# Tuning a nanobody against ArsD

The target is the arsenical resistance operon transcriptional repressor ArsD from Arthrobacter.

Target sequence: MPAIRIYEDHADTGAGGPDTDQTLMDLADNVRHLQSLGADIVRYDLASEPAAFTQGEIVRMFMQHIGSKGLPLTTVDGITVGTGTYPNRQQLLTFAGLDKATQE

Starting nanobody, numbered sequentially along the chain: QVQLQESGGGLVQAGGSLRLSCAASGTISNLNFMGWYRQAPGKEREFVATITRGGVTNYADSVKGRFTISRDNAKNTVYLQMNSLKPEDTAVYYCAVFLLLRSVYEYWGQGTQVTVSS

The predicted pose of the binder on its target:
């Protein structure tokens, strides 16, 4: 299964209003669902898992130059696939190889 | 593969303003950020400002409130509006583009001189 990693800063999301709250609720639901199907998805929150943001070259350089305001950062097998936006359900299915089009 | 051309530097009196531009050409992936860095004589190159394609900005504390970074995604051009300039802002200003692929790929311009006289 592709290794999907989502680097987040939940401390900044409280100012985003109802649309941001719904986006994070949808992400949580989609991640749980895909994990139940065997997808390798890990979410990291900056306040909860700060060490994760210093371990990989991509996320370390991202934090050094852009900082937490540029999150979320999404990688798949160490390849950047998104910055500044949360992946939606269809994107997560594609990343995980669970999209019908990619499974054929 | 990315080539950078800075412009807009020059001599200005303290309290004045300058606008730097940097056009990027070549193969540029959609996952990038652009920025400005500066190097004064005898000092290390230091961070000034960065901006993502989505418009998220980051500034060094020494320039917050005085400098504004912006970009035109269609032209792959980044700008730095520098207001309330001080002699301490005197430096060679470098444009940079960072491509986020399997690794971070860095491309740097040749630099443009900014001189702020008292």
């Amino acid at each position: 299964m592709p290794a999907i990693r989502i680097y987040e800063d939940h401390a900044d999301t409280g100012a985003g209003g109802p649309d941001t709250d719904q986006t994070l609720m949808d992400l949580a639901d989609n991640v749980r669902h895909l994990q139940s199907l065997g997808a390798d998805i890990v979410r990291y929150d900056l306040a909860s898992e700060p060490a994760a943001f210093t371990q990989g070259e991509i996320v370390r350089m991202f934090m050094q130059h852009i900082g937490s305001k540029g999150l979320p950062l999404t990688t798949v097998d160490g390849i950047t696939v998104g910055t500044g936006t949360y992946p939606n359900r269809q994107q997560l299915l594609t990343f995980a190889g669970l999209d019908k089009a990619t499974q054929e | 593969q990315v080539q950078l051309q800075e412009s807009g530097g020059g001599l200005v009196q303290a309290g004045g303003s300058l606008r730097l531009s940097c056009a990027a050409s070549g193969t540029i992936s959609n996952l990038n950020f652009m920025g400005w860095y500066r190097q004064a004589p005898g000092k290390e190159r230091e961070f000034v400002a960065t901006i993502t394609r989505g418009g998220v900005t980051n500034y060094a504390d020494s320039v917050k409130g005085r400098f504004t970074i912006s970009r035109d995604n269609a032209k792959n051009t980044v700008y730095l509006q520098m207001n309330s300039l001080k002699p301490e802002d005197t430096a060679v200003y470098y444009c940079a583009v960072f491509l986020l692929l399997r690794s971070v790929y860095e491309y740097w311009g040749q630099g443009t001189q900014v001189t702020v006289s008292s």

Every structure and every effect on binding described here comes from a computer model's assessment of the interface, not from measurement.

## Trial 1: F33L

Problem: The starting nanobody is the first baseline. What happens when its CDR1 residue Phe33 becomes leucine?

Solution: Predicted affinity decreases, and Phe33 stays. The mutation trades an aromatic ring for a smaller aliphatic group, but neither design is placed reliably on the target, so contacts cannot explain the loss.

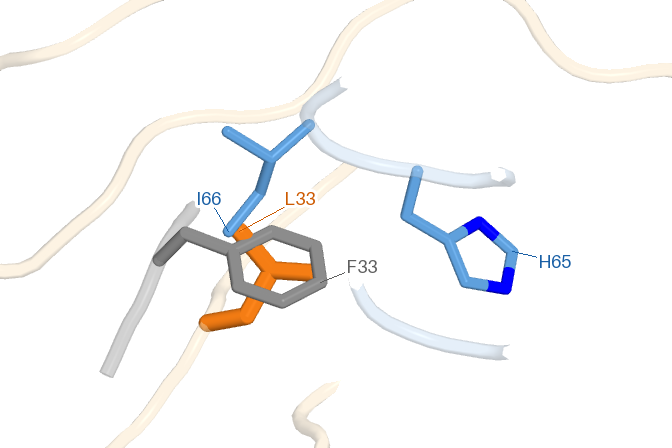
F33L is shown with the old side chain in gray, the new one in orange, and target residues His65 and Ile66 in blue. Throughout, dashed lines are the polar contacts of just the one model drawn; the discussion ignores those that don't recur across predictions.

## Trial 2: T57E

Problem: Does glutamate in place of the binder's Thr57, in CDR2, make a difference?

Solution: Computed binding is about the same, and the baseline stands. The mutation adds a negative charge, but with the binding mode uncertain before and after, its surroundings are unknown.

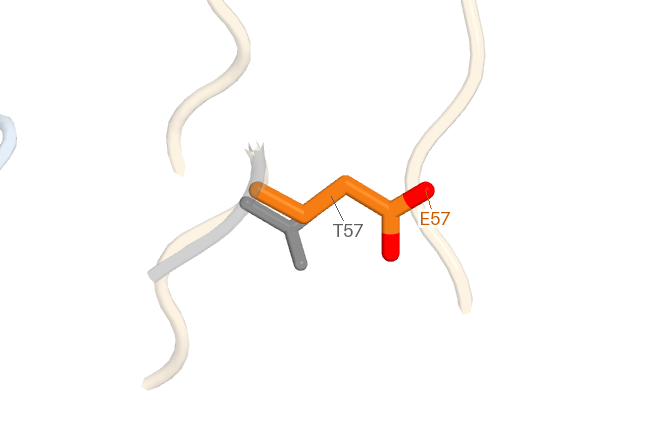
T57E is shown, with no target residue near enough to draw.

## Trial 3: F98T

Problem: How does the binder fare with threonine replacing Phe98 in CDR3?

Solution: It is a poorer predicted binder, so Phe98 is retained. Losing a large hydrophobic surface may matter, although neither design docks clearly enough to show how.

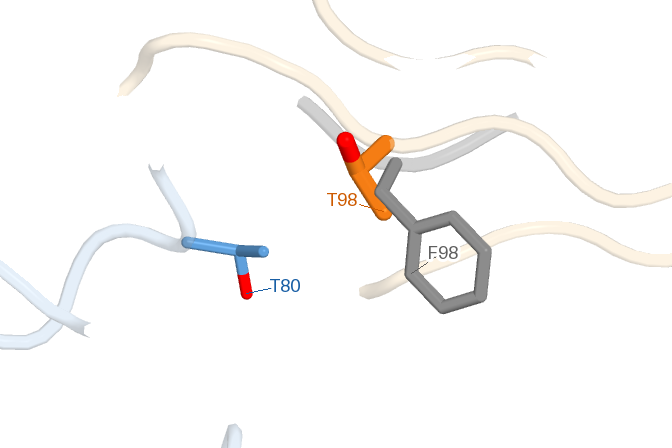
F98T is shown near target Thr80, with the old binder superimposed on the new pose.

## Trial 4: L101G+S103T

Problem: In the binder's CDR3, Leu101 becomes glycine and Ser103 becomes threonine. What does the pair do?

Solution: Predicted affinity increases, and both mutations enter the baseline. The nanobody now takes up a well-defined position. Its Gly101 backbone hydrogen-bonds to the backbone and side chain of Thr80 on a target strand, while its Thr103 hydrogen-bonds to Glu57 on a target helix.

Having no side chain, glycine plausibly lets the loop lie close against the strand. This trial alone cannot divide the credit between the mutations.

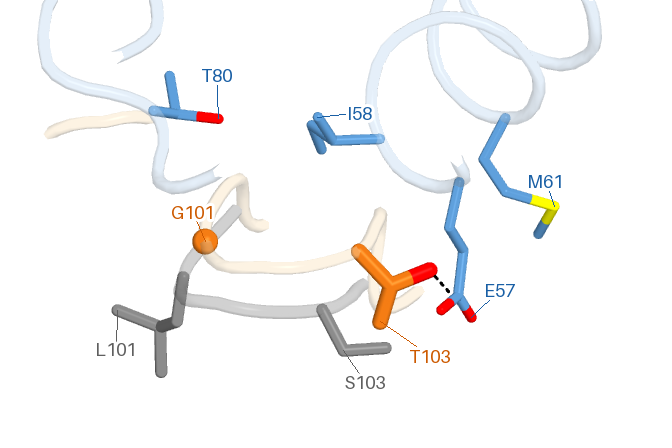
L101G+S103T is shown with target Glu57, Ile58, Met61 and Thr80.

## Trial 5: E106L

Problem: What follows from exchanging the binder's charged Glu106, in CDR3, for hydrophobic leucine?

Solution: Predicted affinity holds roughly steady, and Glu106 remains. The glutamate only grazes target Met61, and the leucine only brushes target His65. The position seems too peripheral for this change in chemistry to count.

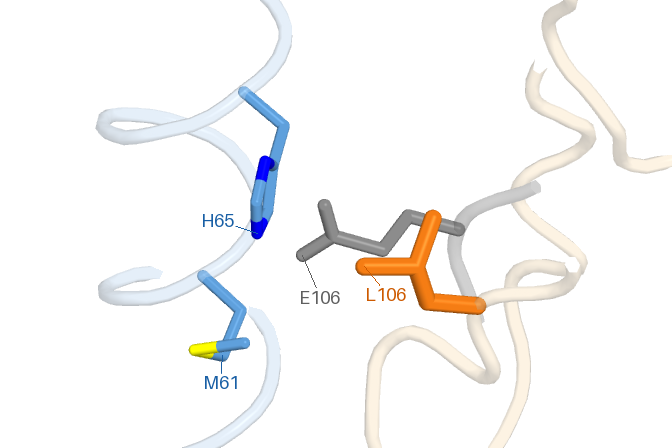
E106L is shown with target Met61 and His65.

## Trial 6: F33S

Problem: What is the effect of serine in place of the binder's Phe33 in CDR1?

Solution: Computed binding goes down sharply, so the baseline keeps Phe33. The ring rests against target Ile66, whereas the serine variant has no dependable placement. A small polar side chain probably cannot cover this hydrophobic part of the helix.

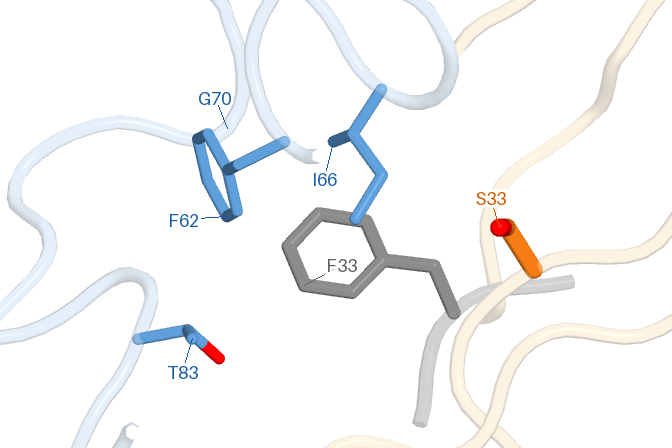
F33S is shown with target Phe62, Ile66, Gly70 and Thr83.

## Trial 7: L99Q

Problem: The binder's Leu99, in CDR3, becomes polar glutamine. How does the prediction respond?

Solution: The variant is expected to be a much stronger binder, and L99Q joins the baseline. Neither side chain makes lasting contact with the target, so direct contacts do not explain the gain. Elsewhere, binder Leu31 now packs against target Gly82. An indirect effect on how the loops sit is one possible reading.

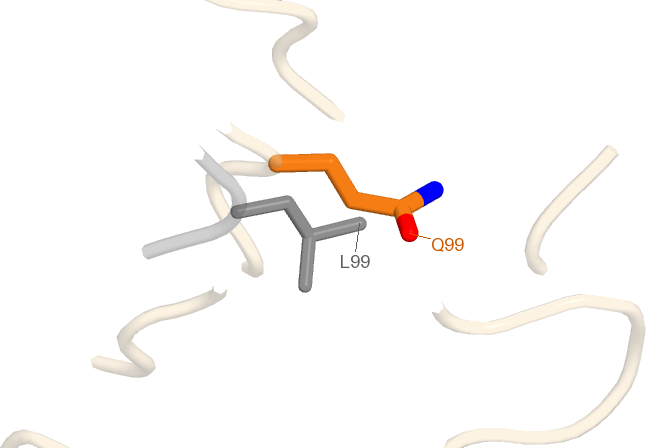
L99Q is shown, with no target residue within drawing range.

## Trial 8: F33I

Problem: How does branched, hydrophobic isoleucine compare with the binder's Phe33?

Solution: Predicted affinity decreases, and the mutation is dropped. Phe33 lies against target His65 and Ile66, while Ile33 meets Ile66 and Thr83 in a shifted pose.

Binder Asn58 gains a hydrogen bond to the backbone of target Lys69, and binder Phe98 and Leu100 pick up packing against target Ile66 and Thr83, respectively. However, binder Leu31 leaves target Gly82, and framework Tyr37 of the binder loses its hydrogen bond and packing with target His65. The new contacts apparently do not make up for the looser hold on His65 and Gly82.

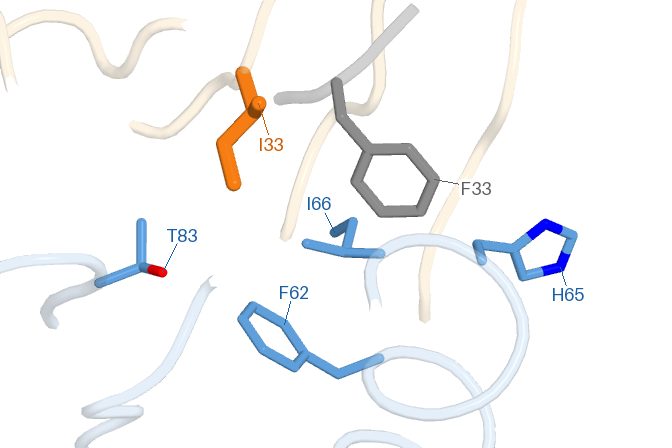
F33I is shown with target Phe62, His65, Ile66 and Thr83.

## Trial 9: T52H

Problem: What happens when histidine replaces the binder's Thr52 in CDR2?

Solution: The result is a far poorer predicted binder, and Thr52 stays. Threonine sits against target Ile66, but with histidine the complex becomes uncertain. The larger ring may not fit where a compact side chain meets the helix.

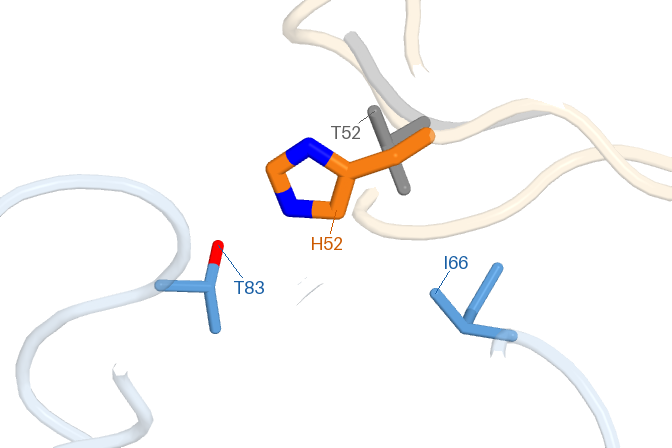
T52H is shown with target Ile66 and Thr83, the variant superimposed on the earlier design's pose.

## Trial 10: G101A

Problem: Alanine adds a methyl group to the binder's Gly101 in CDR3. What does that do?

Solution: Computed binding goes down steeply, so Gly101 is kept. The glycine backbone hydrogen-bonds to target Thr80, while the alanine variant finds no convincing pose. This isolates the importance of glycine: a methyl group may obstruct the approach to the strand, or the loop may need backbone angles that glycine adopts most easily.

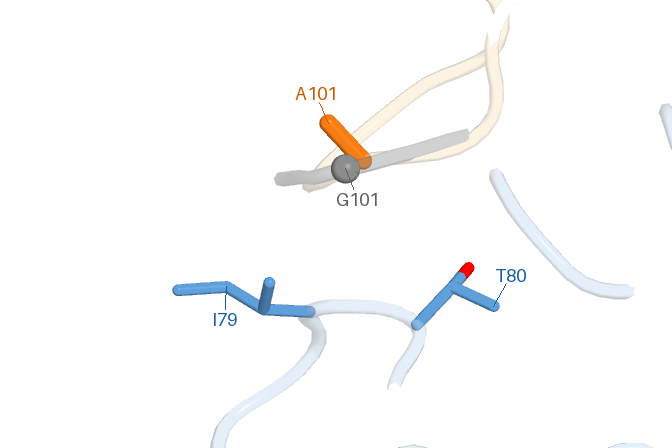
G101A is shown with target Ile79 and Thr80.

## Trial 11: V104I

Problem: Does lengthening the binder's Val104, in CDR3, to isoleucine change the outcome?

Solution: A weaker binder is expected, and the baseline retains valine. Both side chains nestle against target Ile58 and Met61, so the contacts offer no clear explanation. Valine may already fill the available space.

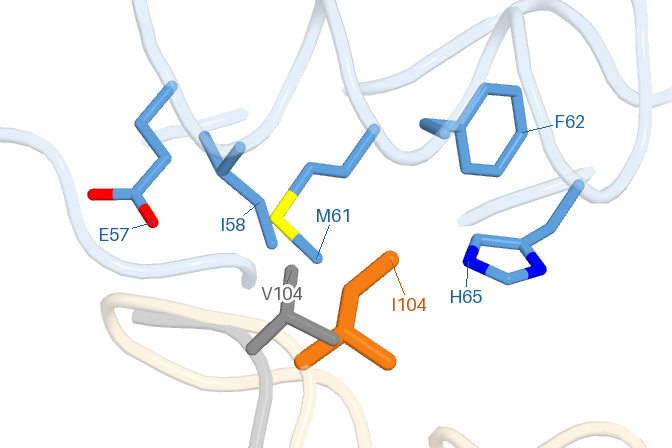
V104I is shown with target Glu57, Ile58, Met61, Phe62 and His65.

## Trial 12: L31Y+Y105E

Problem: The binder's Leu31 in CDR1 becomes tyrosine, and its Tyr105 in CDR3 becomes glutamate. What is the net effect?

Solution: Predicted affinity is essentially unchanged, and neither mutation is adopted. Like leucine, Tyr31 lies along target Thr80, Val81 and Gly82, and it adds a hydrogen bond to the Val81 backbone. Binder position 105 has no persistent partner in either form.

Binder Phe98, Leu100 and Val104 gain packing against target Met61, Ile58 and Glu57, respectively, but binder Thr103 loses its hydrogen bond to Glu57. The gains and the loss may offset each other.

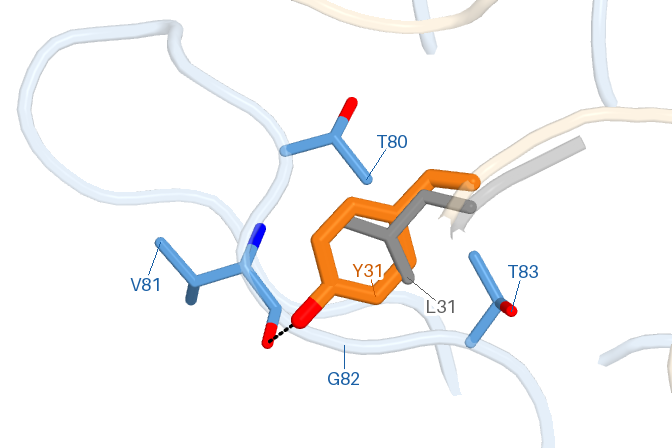
L31Y is shown with target Thr80, Val81, Gly82 and Thr83.

## Trial 13: F33Y+R102Q

Problem: What comes of changing the binder's Phe33 to tyrosine together with its CDR3 residue Arg102 to glutamine?

Solution: Predicted affinity decreases greatly, and both mutations are discarded. In the baseline, Phe33 contacts target His65 and Ile66, and Arg102 leans on target Ile79. The variant cannot be placed with confidence. Burying tyrosine's hydroxyl could be costly, as could shortening arginine's long chain, but the effects cannot be separated here.

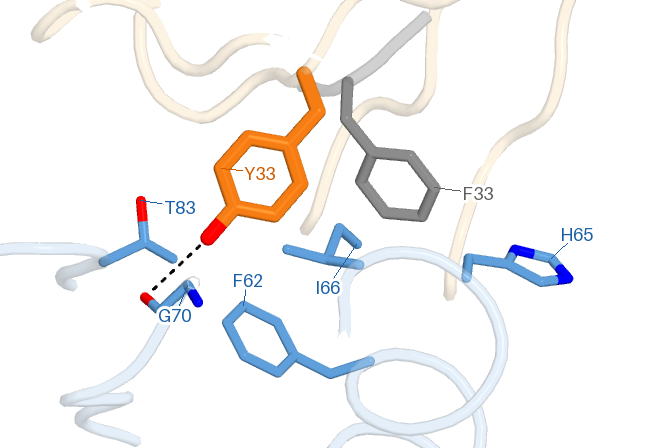
F33Y is shown with target Phe62, His65, Ile66, Gly70 and Thr83.

## Trial 14: F33W

Problem: How does the binder respond when Phe33 becomes the bulkier tryptophan?

Solution: Computed binding goes up, and F33W is carried into the baseline. Trp33 preserves the packing against target His65 and Ile66 and also reaches Phe62. Binder Phe98 gains contact with target Met61. The broader ring probably covers this helical face more fully, which fits the losses seen with the smaller leucine, serine and isoleucine.

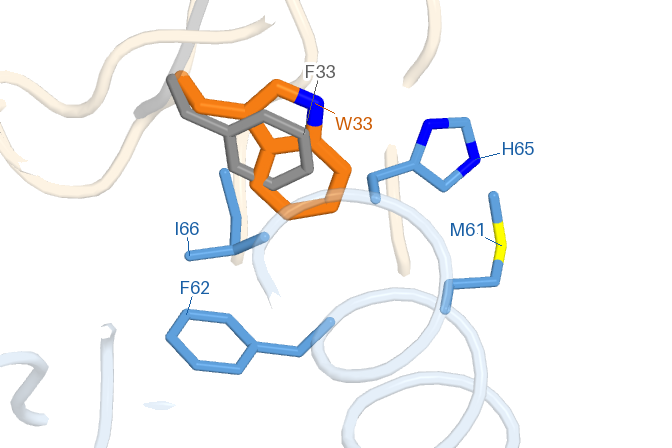
F33W is shown with target Met61, Phe62, His65 and Ile66.

## Trial 15: V56S+G101K

Problem: Serine replaces the binder's Val56 in CDR2, and lysine replaces its Gly101 in CDR3. How does this combination fare?

Solution: It is expected to be a much weaker binder, leaving the baseline as it is. Val56 normally touches target Lys69, and Gly101 hydrogen-bonds to target Thr80, but the variant has no reliable binding mode. Given the result of G101A, lysine is a likely cause, though V56S may contribute.

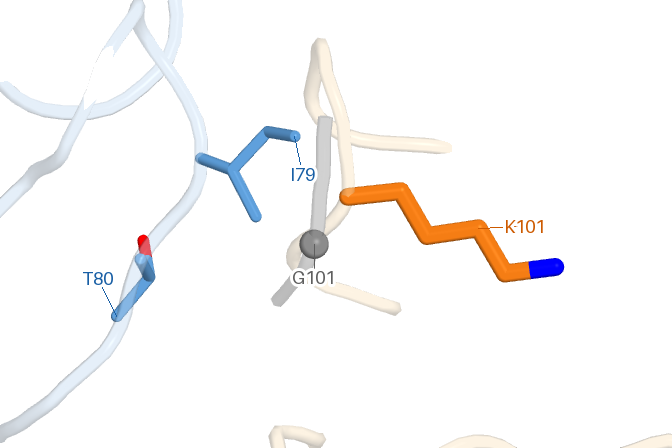
G101K is shown with target Ile79 and Thr80.

## Trial 16: N30R

Problem: What does a positively charged arginine do in place of the binder's Asn30 in CDR1?

Solution: Computed binding stays about level, and Asn30 remains. Neither residue engages the target consistently, so the added charge presumably finds no useful partner.

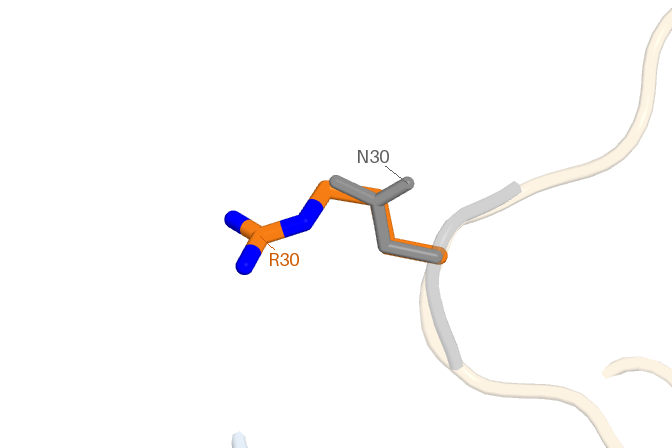
N30R is shown, with no target residue close enough to appear.

## Trial 17: L31N

Problem: What happens when the binder's Leu31, in CDR1, becomes polar asparagine?

Solution: The variant is a comparable predicted binder, so the baseline keeps leucine. Leu31 packs along target Thr80, Val81 and Gly82. Asn31 instead meets Thr80, Gly82 and Thr83, hydrogen-bonding to the backbone and side chain of Thr83, while binder Val104 gains contact with target Glu57. As with tyrosine here, the new hydrogen bonds may only repay the cost of taking polar groups out of water.

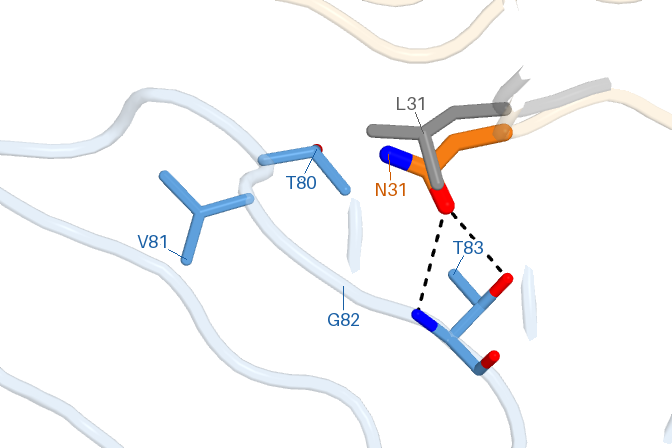
L31N is shown with target Thr80, Val81, Gly82 and Thr83.

## The final design

The best design carries F33W+L99Q+G101 and Thr103 from the earlier pair, that is, F33W+L99Q+L101G+S103T. It is a far better predicted binder than the starting nanobody, and its interface is modelled with confidence.

Final sequence: QVQLQESGGGLVQAGGSLRLSCAASGTISNLNWMGWYRQAPGKEREFVATITRGGVTNYADSVKGRFTISRDNAKNTVYLQMNSLKPEDTAVYYCAVFQLGRTVYEYWGQGTQVTVSS

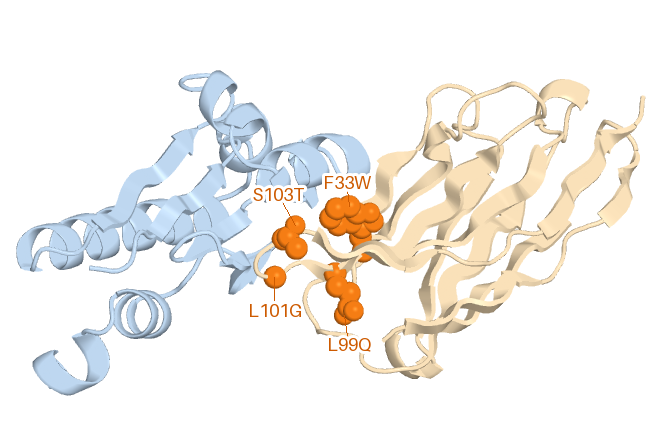
The whole final complex is shown with the target in pale blue, the binder in pale orange, and the side chains that differ from the start as orange spheres.

## What this target wants from a binder

On the target's helical face, the predictions favor a large aromatic side chain at binder position 33, with tryptophan the best of those tried, covering target Phe62, His65 and Ile66. Around it, binder Tyr37 hydrogen-bonds to target His65, binder Thr50 and Asn58 bond to that residue's backbone, and binder Phe98 lies against target Met61 and His65. Compact side chains appear to suit the neighboring sites: binder Thr52 against target Ile66, and binder Val104 against target Ile58 and Met61.

Along the target's strand, the predictions favor glycine at binder position 101, whose backbone pairs with target Thr80. Binder Leu31 also lies on this strand, but its position tolerates other chemistry. Glutamine is strongly preferred to leucine at binder position 99, apparently for indirect reasons. Binder Val56, Arg102 and Thr103 contact target Lys69, Ile79 and Glu57, respectively, though no trial isolates their contributions.

The predictions argue against smaller, nonaromatic residues at binder position 33, a side chain at 101, and extra bulk at 52 or 104. They show little reward for adding hydrogen bonds at 31 or altering charge at the peripheral positions 30, 105 and 106.